# Side-chain replacements in a minibinder against a Synergistota FeoA family protein

The binder covers a patch of a FeoA family protein from Synergistota where a helix, carrying arginines, a leucine and an aspartate, meets a largely nonpolar loop and neighboring strands. Another loop adds a further arginine. The 91-residue minibinder meets this surface mainly through its first and third helices.

Target sequence: MGMAKETRLSELAPGIAARVTGVEGDKDLRRRVLDMGLVPGTEVRVQRRAPLGDPVSVVFRGYELSLRLPEAQSVRVALCGGGCGGCGGCGGCR

Starting binder sequence: SPSAAAIREETDLIVQYVLYKEDVDPNSPDAREIRRLVEGMVRRNLGAVSGARLSAVFRKHFSAKVAEAGGKKSAVELAREAIAEADKELQ

Co-folded model of the target and the binder:
């Protein structure tokens, strides 16, 4: 198949949008990330990345968040690939 | 006024937060009850406040209730209490 590809939020280039599919990492990291609002189903866009790759600035729901690299690495995301049957459109499930 | 789709979307995001944070089986009766409770909160508040603010206020109270409970309350009980605090704050 190879339609929708999961990756990590930390791997996205600025300007790329994706949907959160899960959060991994140790318990404290997961808690912090979830409490920021990065929950499964959330659409996010990488706004910019600092020159050193940390922090990663993301926007979702009109808010901007800065994530440390470990936080961004803990967030699993799905890019909307061509022909994604479960999402109904490019750029997200909406 | 918010659409049915907007209510569903916001409800889904808040439910996912609770289920994921408290490791609740999404097919369980508890998940169904959490969804019912959260939908009620969303219907009462969405439109008067943004979905982003509603969810942030809920997460603040839920996290606090989890910490206070020390593992002694179900996710349903924690959700009920957090909803009560969120409704109070958003009035």
């Amino acid at each position: 198949m190879g339609m929708a590809k999961e990756t990590r939020l930390s791997e996205l280039a600025p300007g790329i949008a994706a949907r959160v599919t899960g959060v991994e990492g140790d318990k404290d990291l997961r808690r912090r990330v979830l409490d920021m609002g990065l929950v499964p189903g959330t659409e996010v866009r990488v706004q910019r990345r600092a020159p050193l790759g940390d922090p990663v600035s993301v926007v979702f729901r009109g808010y901007e968040l800065s994530l440390r690299l470990p936080e961004a690495q803990s967030v699993r995301v799905a890019l909307c690939g061509g022909g994604c049957g479960g999402c109904g459109g490019c750029g997200g499930c909406r | 006024s918010p659409s049915a789709a907007a209510i569903r979307e916001e409800t889904d995001l808040i439910v996912q937060y609770v289920l994921y944070k408290e490791d609740v089986d999404p097919n369980s009766p508890d998940a169904r009850e959490i969804r019912r409770l959260v939908e009620g909160m969303v219907r009462r508040n969405l439109g008067a406040v943004s979905g982003a603010r509603l969810s942030a206020v809920f997460r603040k109270h839920f996290s606090a209730k989890v910490a206070e409970a020390g593992g002694k309350k179900s996710a349903v009980e924690l959700a009920r209490e957090a909803i009560a605090e969120a409704d109070k704050e958003l009035q």

All structures and outcomes here are computational predictions, and none has been checked by experiment. Each mutant is built on and compared with the current lead, initially the starting binder. Target residues are labeled as such, and all others belong to the binder.

## Helix 1 and the flanking helix 3

The first mutant is E10K+L13V. E10 forms a salt bridge with target R61, and L13 rests against target V39, G41 and R61. This mutant should bind the target far less avidly than the current lead, and it yields no reliable bound arrangement. Lysine probably repels the arginine while the shorter valine fills less space, but these effects cannot be separated.

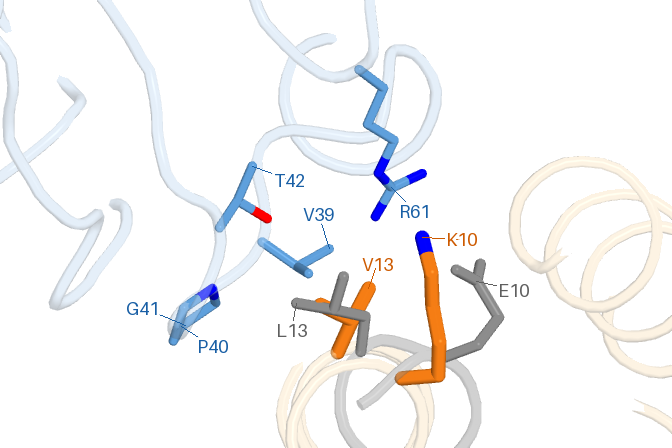
E10K+L13V near target V39, G41 and R61, with old side chains in gray, new ones in orange and target residues in blue. Only one of the repeated predictions is pictured each time, with dashes for its possible hydrogen bonds; some don't hold up in repeat predictions, and the text doesn't count them.

Q16Y replaces a helix 1 glutamine that only grazes target P40. Predicted affinity for this variant goes down. The tyrosine makes marginal contact with target V39 and P40, while L13 loses its packing against target V39. The ring seems to disturb a neighboring contact without supplying a substantial one of its own.

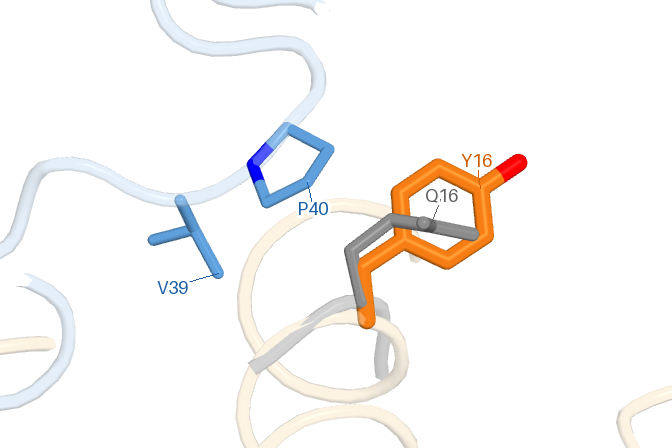
Q16Y beside target V39 and P40.

E9W+R59Y changes both helices. E9 has no stable target contact, whereas R59, on helix 3, hydrogen-bonds to the backbone of target D35 and lies against target D35 and G37. In this binder, the pair sharply reduces predicted binding, leaving its placement uncertain. Loss of the arginine's contacts is a plausible cause, although the tryptophan may contribute.

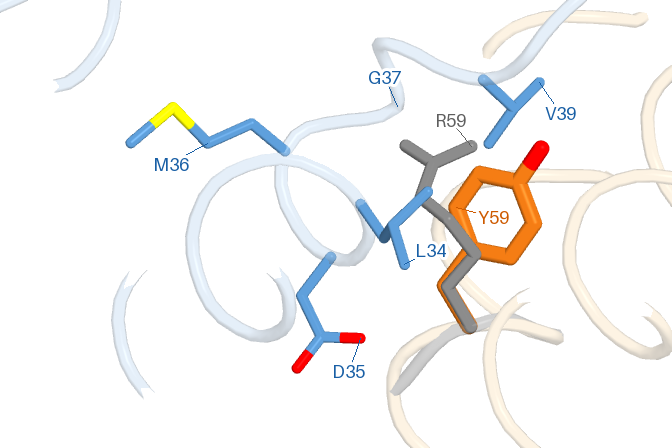
R59Y, overlaid on the earlier design's pose, with target L34, D35 and G37.

E9K+Y20F reverses the charge at position 9 and removes the hydroxyl from Y20, which sits against target G22, L34 and P40. The mutant is predicted to outperform the current lead, and both replacements carry forward. K9 makes no lasting contact. F20 packs against target L34 and P40, and its backbone hydrogen-bonds to target R30. A less polar ring may suit this nonpolar patch, though neither replacement is tested alone.

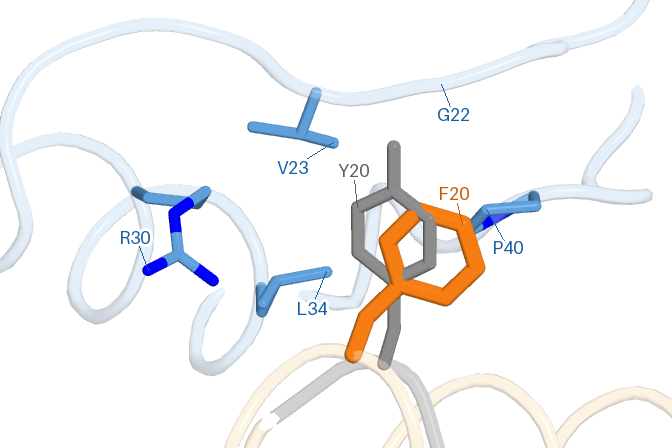
Y20F among target G22, R30, L34 and P40.

## Contacts with target P40 and the target D35 backbone

Q16E puts a negative charge on a side chain that, in the current lead, packs against target P40. The mutant should bind the target far less avidly, and no dependable complex emerges. Since glutamate and glutamine are similar in size, the likely problem is a carboxylate beside nonpolar surface and backbone carbonyls.

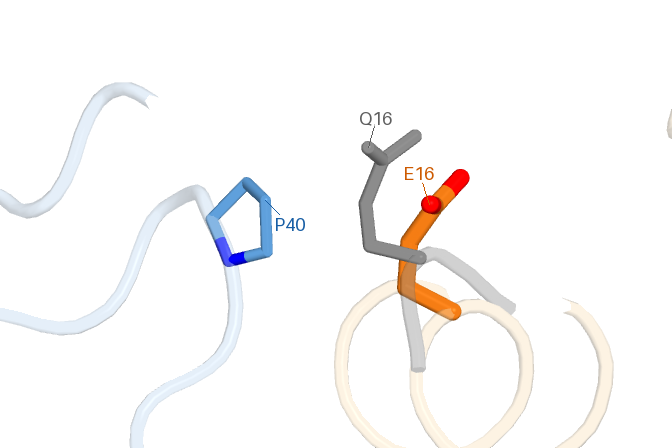
Q16E next to target P40.

R59I alone replaces the arginine that hydrogen-bonds to the target D35 backbone and leans on target G37. Predicted affinity drops steeply, and the binder has no well-defined position on the target. Isoleucine is short, branched and unable to donate a side-chain hydrogen bond, suggesting that this site needs arginine's reach and polar tip.

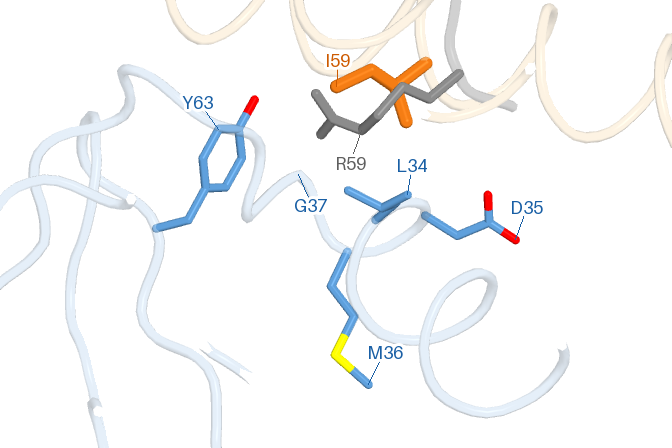
R59I near target D35, M36 and G37.

G51D+R59Y alters two helix 3 positions: G51, which just brushes target R61, and R59, with its contacts to target D35 and G37. The combination greatly reduces modelled binding and gives no trustworthy bound structure. Any attraction between the new aspartate and target R61 apparently fails to offset the missing arginine, and the aspartate could carry its own cost.

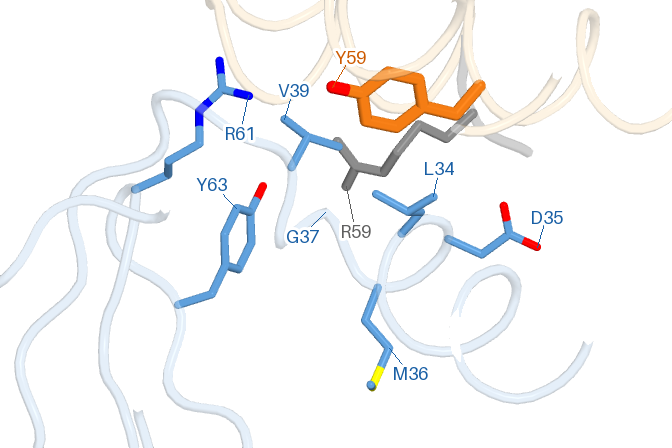
R59Y with target D35, G37, R61 and Y63.

R59K+S63Q keeps a positive charge opposite the target D35 backbone and lengthens S63, which hydrogen-bonds to target D35 in the starting design. The binder is expected to underperform the current lead by a wide margin, and it cannot be placed with confidence. Charge alone may not substitute for arginine's flat guanidinium group, but crowding by the glutamine is also possible.

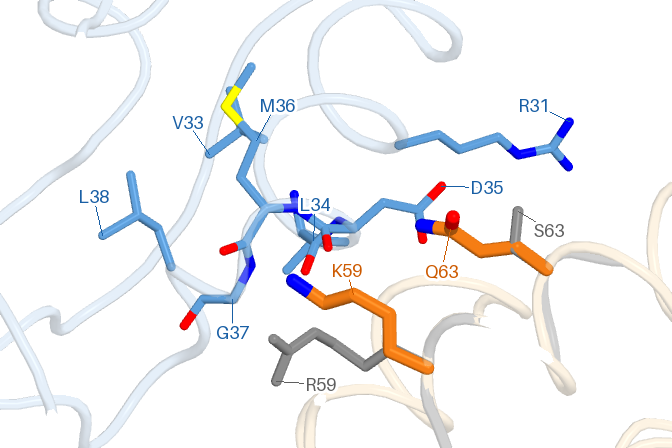
R59K+S63Q, overlaid on the earlier design's pose, near target R31, D35 and G37.

Q16R places a long, positive side chain where glutamine lies against target P40. This mutant should bind less avidly than the current lead. R16 gains a hydrogen bond to the backbone of target P40 but gives up the packing. Together with the tyrosine and glutamate results, this suggests a preference for a neutral side chain of moderate size.

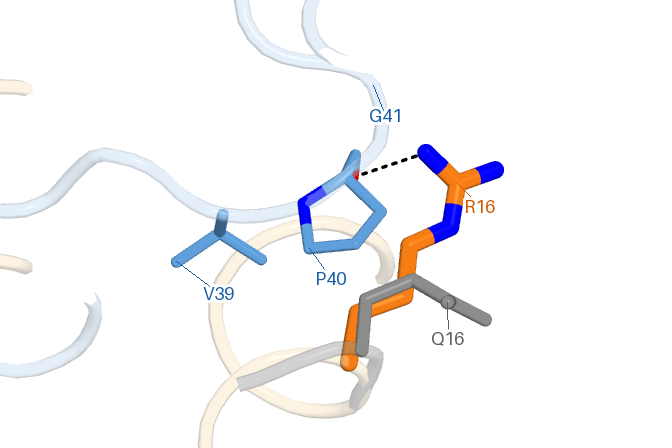
Q16R alongside target V39, P40 and G41.

A52W+R59S enlarges a helix 3 alanine nestled against target R61 and Y63 and shortens the arginine that reaches target D35. Predicted affinity falls sharply, with no credible binding geometry. Serine is probably too short to reach the target backbone, and tryptophan may not fit the alanine's space.

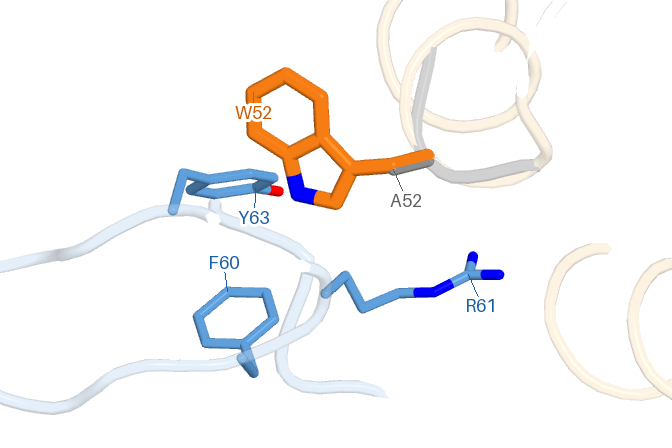
A52W, overlaid on the earlier design's pose, beside target F60, R61 and Y63.

## Helix 1 in and around the aromatic contacts

D12N+V18I changes two helix 1 residues that have no persistent contact with the target. In this binder, the pair boosts predicted binding, and both replacements join the current lead. N12 and I18 likewise make no steady contact, so the contacts do not explain the gain. An indirect effect on the binder's charge or internal packing is possible.

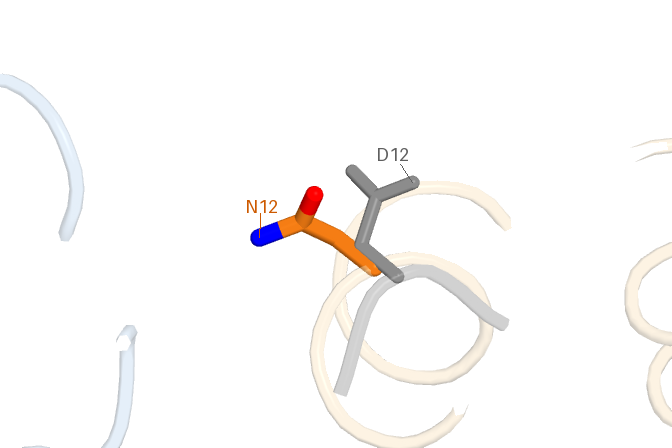
D12N, with no target residue close enough to be drawn.

F20A+R59D removes the ring covering target G22, L34 and P40 and reverses the charge facing target D35. The mutant is predicted to perform far below the current lead, and its bound position is unresolved. Alanine probably leaves the nonpolar patch uncovered, while aspartate may repel target D35. Their separate shares are unknown.

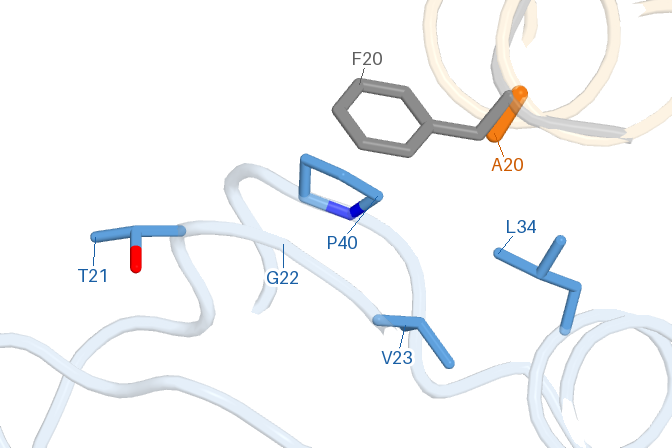
F20A, overlaid on the earlier design's pose, with target G22, L34 and P40.

K21Y replaces a helix 1 lysine that forms a salt bridge with target D35 but also lies near the positive target R31. The mutant should bind more avidly than the current lead, and it is carried forward. Y21 packs against target R31 and L34, hydrogen-bonds to target D35 and, through its backbone, to target R31. R59 loses its packing but keeps its hydrogen bond. Tyrosine likely relieves charge repulsion and adds contact surface while preserving a polar link to the aspartate.

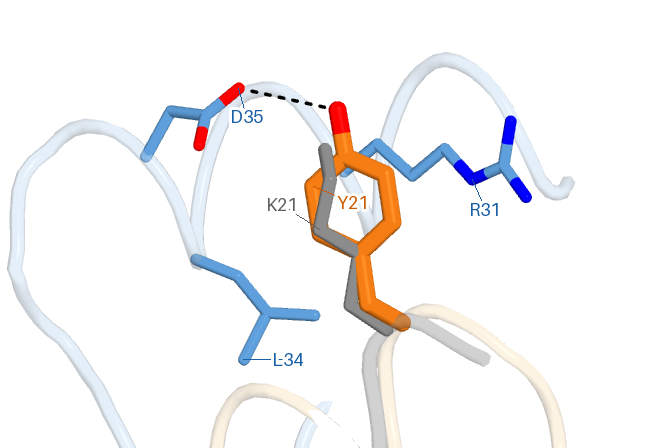
K21Y facing target R31, L34 and D35.

## Polar contacts with target R30, D35 and R61

Q16R+R59K replaces the glutamine on target P40 and the arginine bonded to the target D35 backbone. Predicted affinity goes down markedly. R16 still packs against target P40, but K59 only skims target L34, G37 and V39, and a hydrogen bond from S55 to target R61 disappears. Q16R alone costs less in an earlier lead, which suggests that the lysine adds to the loss.

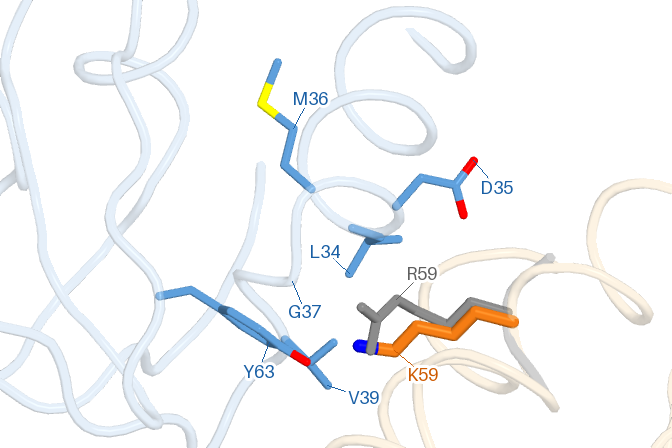
R59K near target L34, D35, G37 and V39.

D23S+S63D changes a loop aspartate that forms a salt bridge with target R30, along with S63, now only in glancing contact with target D35. Together they severely reduce computed binding, and no reliable complex is obtained. The likely reasons are electrostatic: an attractive pair is removed, and a negative charge is added near target D35.

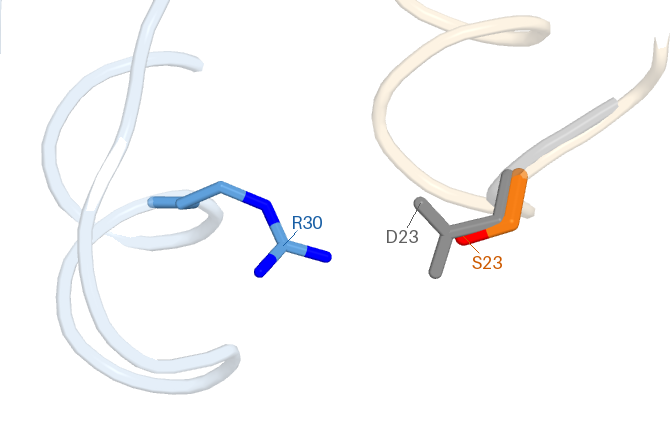
D23S, overlaid on the earlier design's pose, with target R30.

E10G+G51S alters two neighbors of target R61, the glutamate that pairs with it and the glycine that lightly touches it. The binder is expected to underperform the current lead. G10 has no stable contact, S51 remains marginal, and S55 loses its hydrogen bond to target R61. A weaker hold on this arginine is the probable cause, and glycine may also loosen helix 1.

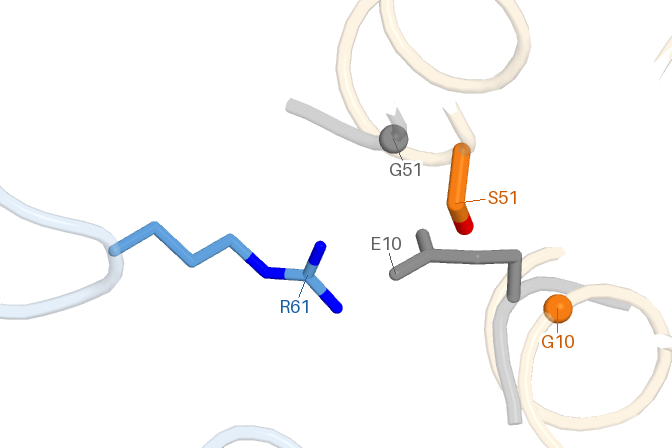
E10G+G51S around target R61.

D23G+R59K replaces the salt-bridge partner of target R30 and the hydrogen-bond donor to the target D35 backbone. This mutant should bind far less avidly than the current lead. G23 makes no steady contact, and K59 scarcely reaches target L34, G37 and V39. The hydrogen bonds from Y21 to target D35 and from S55 to target R61 also vanish. F20 gains packing against target V23, apparently too little to offset the polar losses.

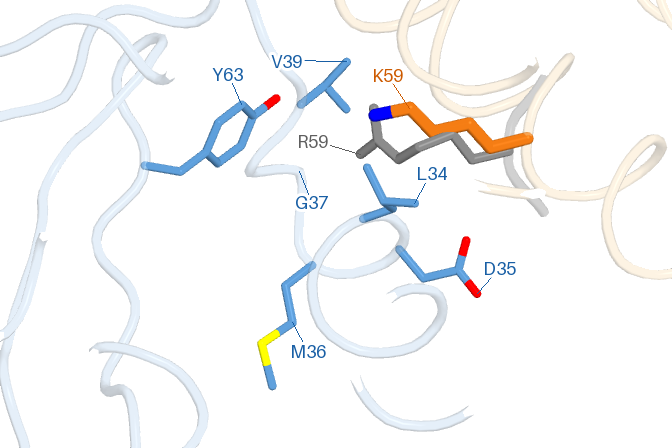
R59K beside target L34, D35, G37 and V39.

Y17F+S63Y removes the hydroxyl from Y17, which hydrogen-bonds to target D35 and lies against target L34, D35 and V39, and enlarges the serine at the edge of target D35. Predicted affinity goes down steeply. F17 retains only the packing against target L34 and V39, and Y21 also loses its hydrogen bond to target D35. Y63 packs against and hydrogen-bonds to that aspartate, but seemingly cannot replace the bonds from helix 1. Either replacement could be responsible.

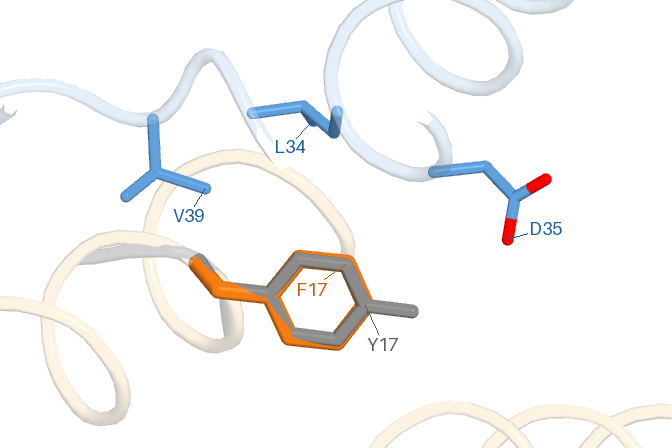
Y17F with target L34, D35 and V39.

## The interface as a whole

The best design overall is E9K+D12N+V18I+Y20F+K21Y. It is predicted to bind far better than the starting design, and its interface is modelled with confidence.

Final binder sequence: SPSAAAIRKETNLIVQYILFYEDVDPNSPDAREIRRLVEGMVRRNLGAVSGARLSAVFRKHFSAKVAEAGGKKSAVELAREAIAEADKELQ

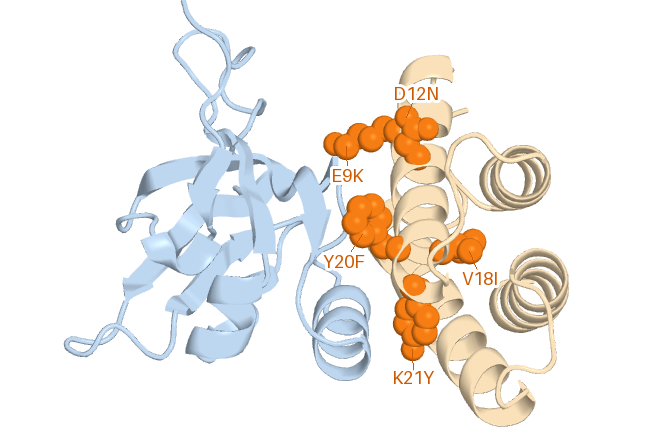
The final complex, with the target in pale blue, the binder in pale orange and side chains that differ from the start as orange spheres.

The predictions favor a binder that surrounds target D35 with hydrogen-bond donors: tyrosines at positions 17 and 21, and an arginine at 59 reaching the target backbone. Next to these, they favor nonpolar cover for target G22, L34, V39, P40 and G41, supplied by L13, F20 and the tyrosine rings, with a neutral glutamine at 16 against target P40. In the preferred design, acidic side chains meet the target's arginines: E10 pairs with target R61, assisted by S55, E22 with target R31, and D23 with target R30.

The predictions disfavor a charged or bulky residue at 16, and they prefer tyrosine to lysine at 21, beside target R31. Every mutant lacking R59 fares far worse, even with lysine in its place, although only isoleucine is tested alone. On the weaker evidence of paired replacements, they also argue against removing the acids at 10 and 23, the ring at 20 or the hydroxyl at 17, and against placing a negative charge near target D35.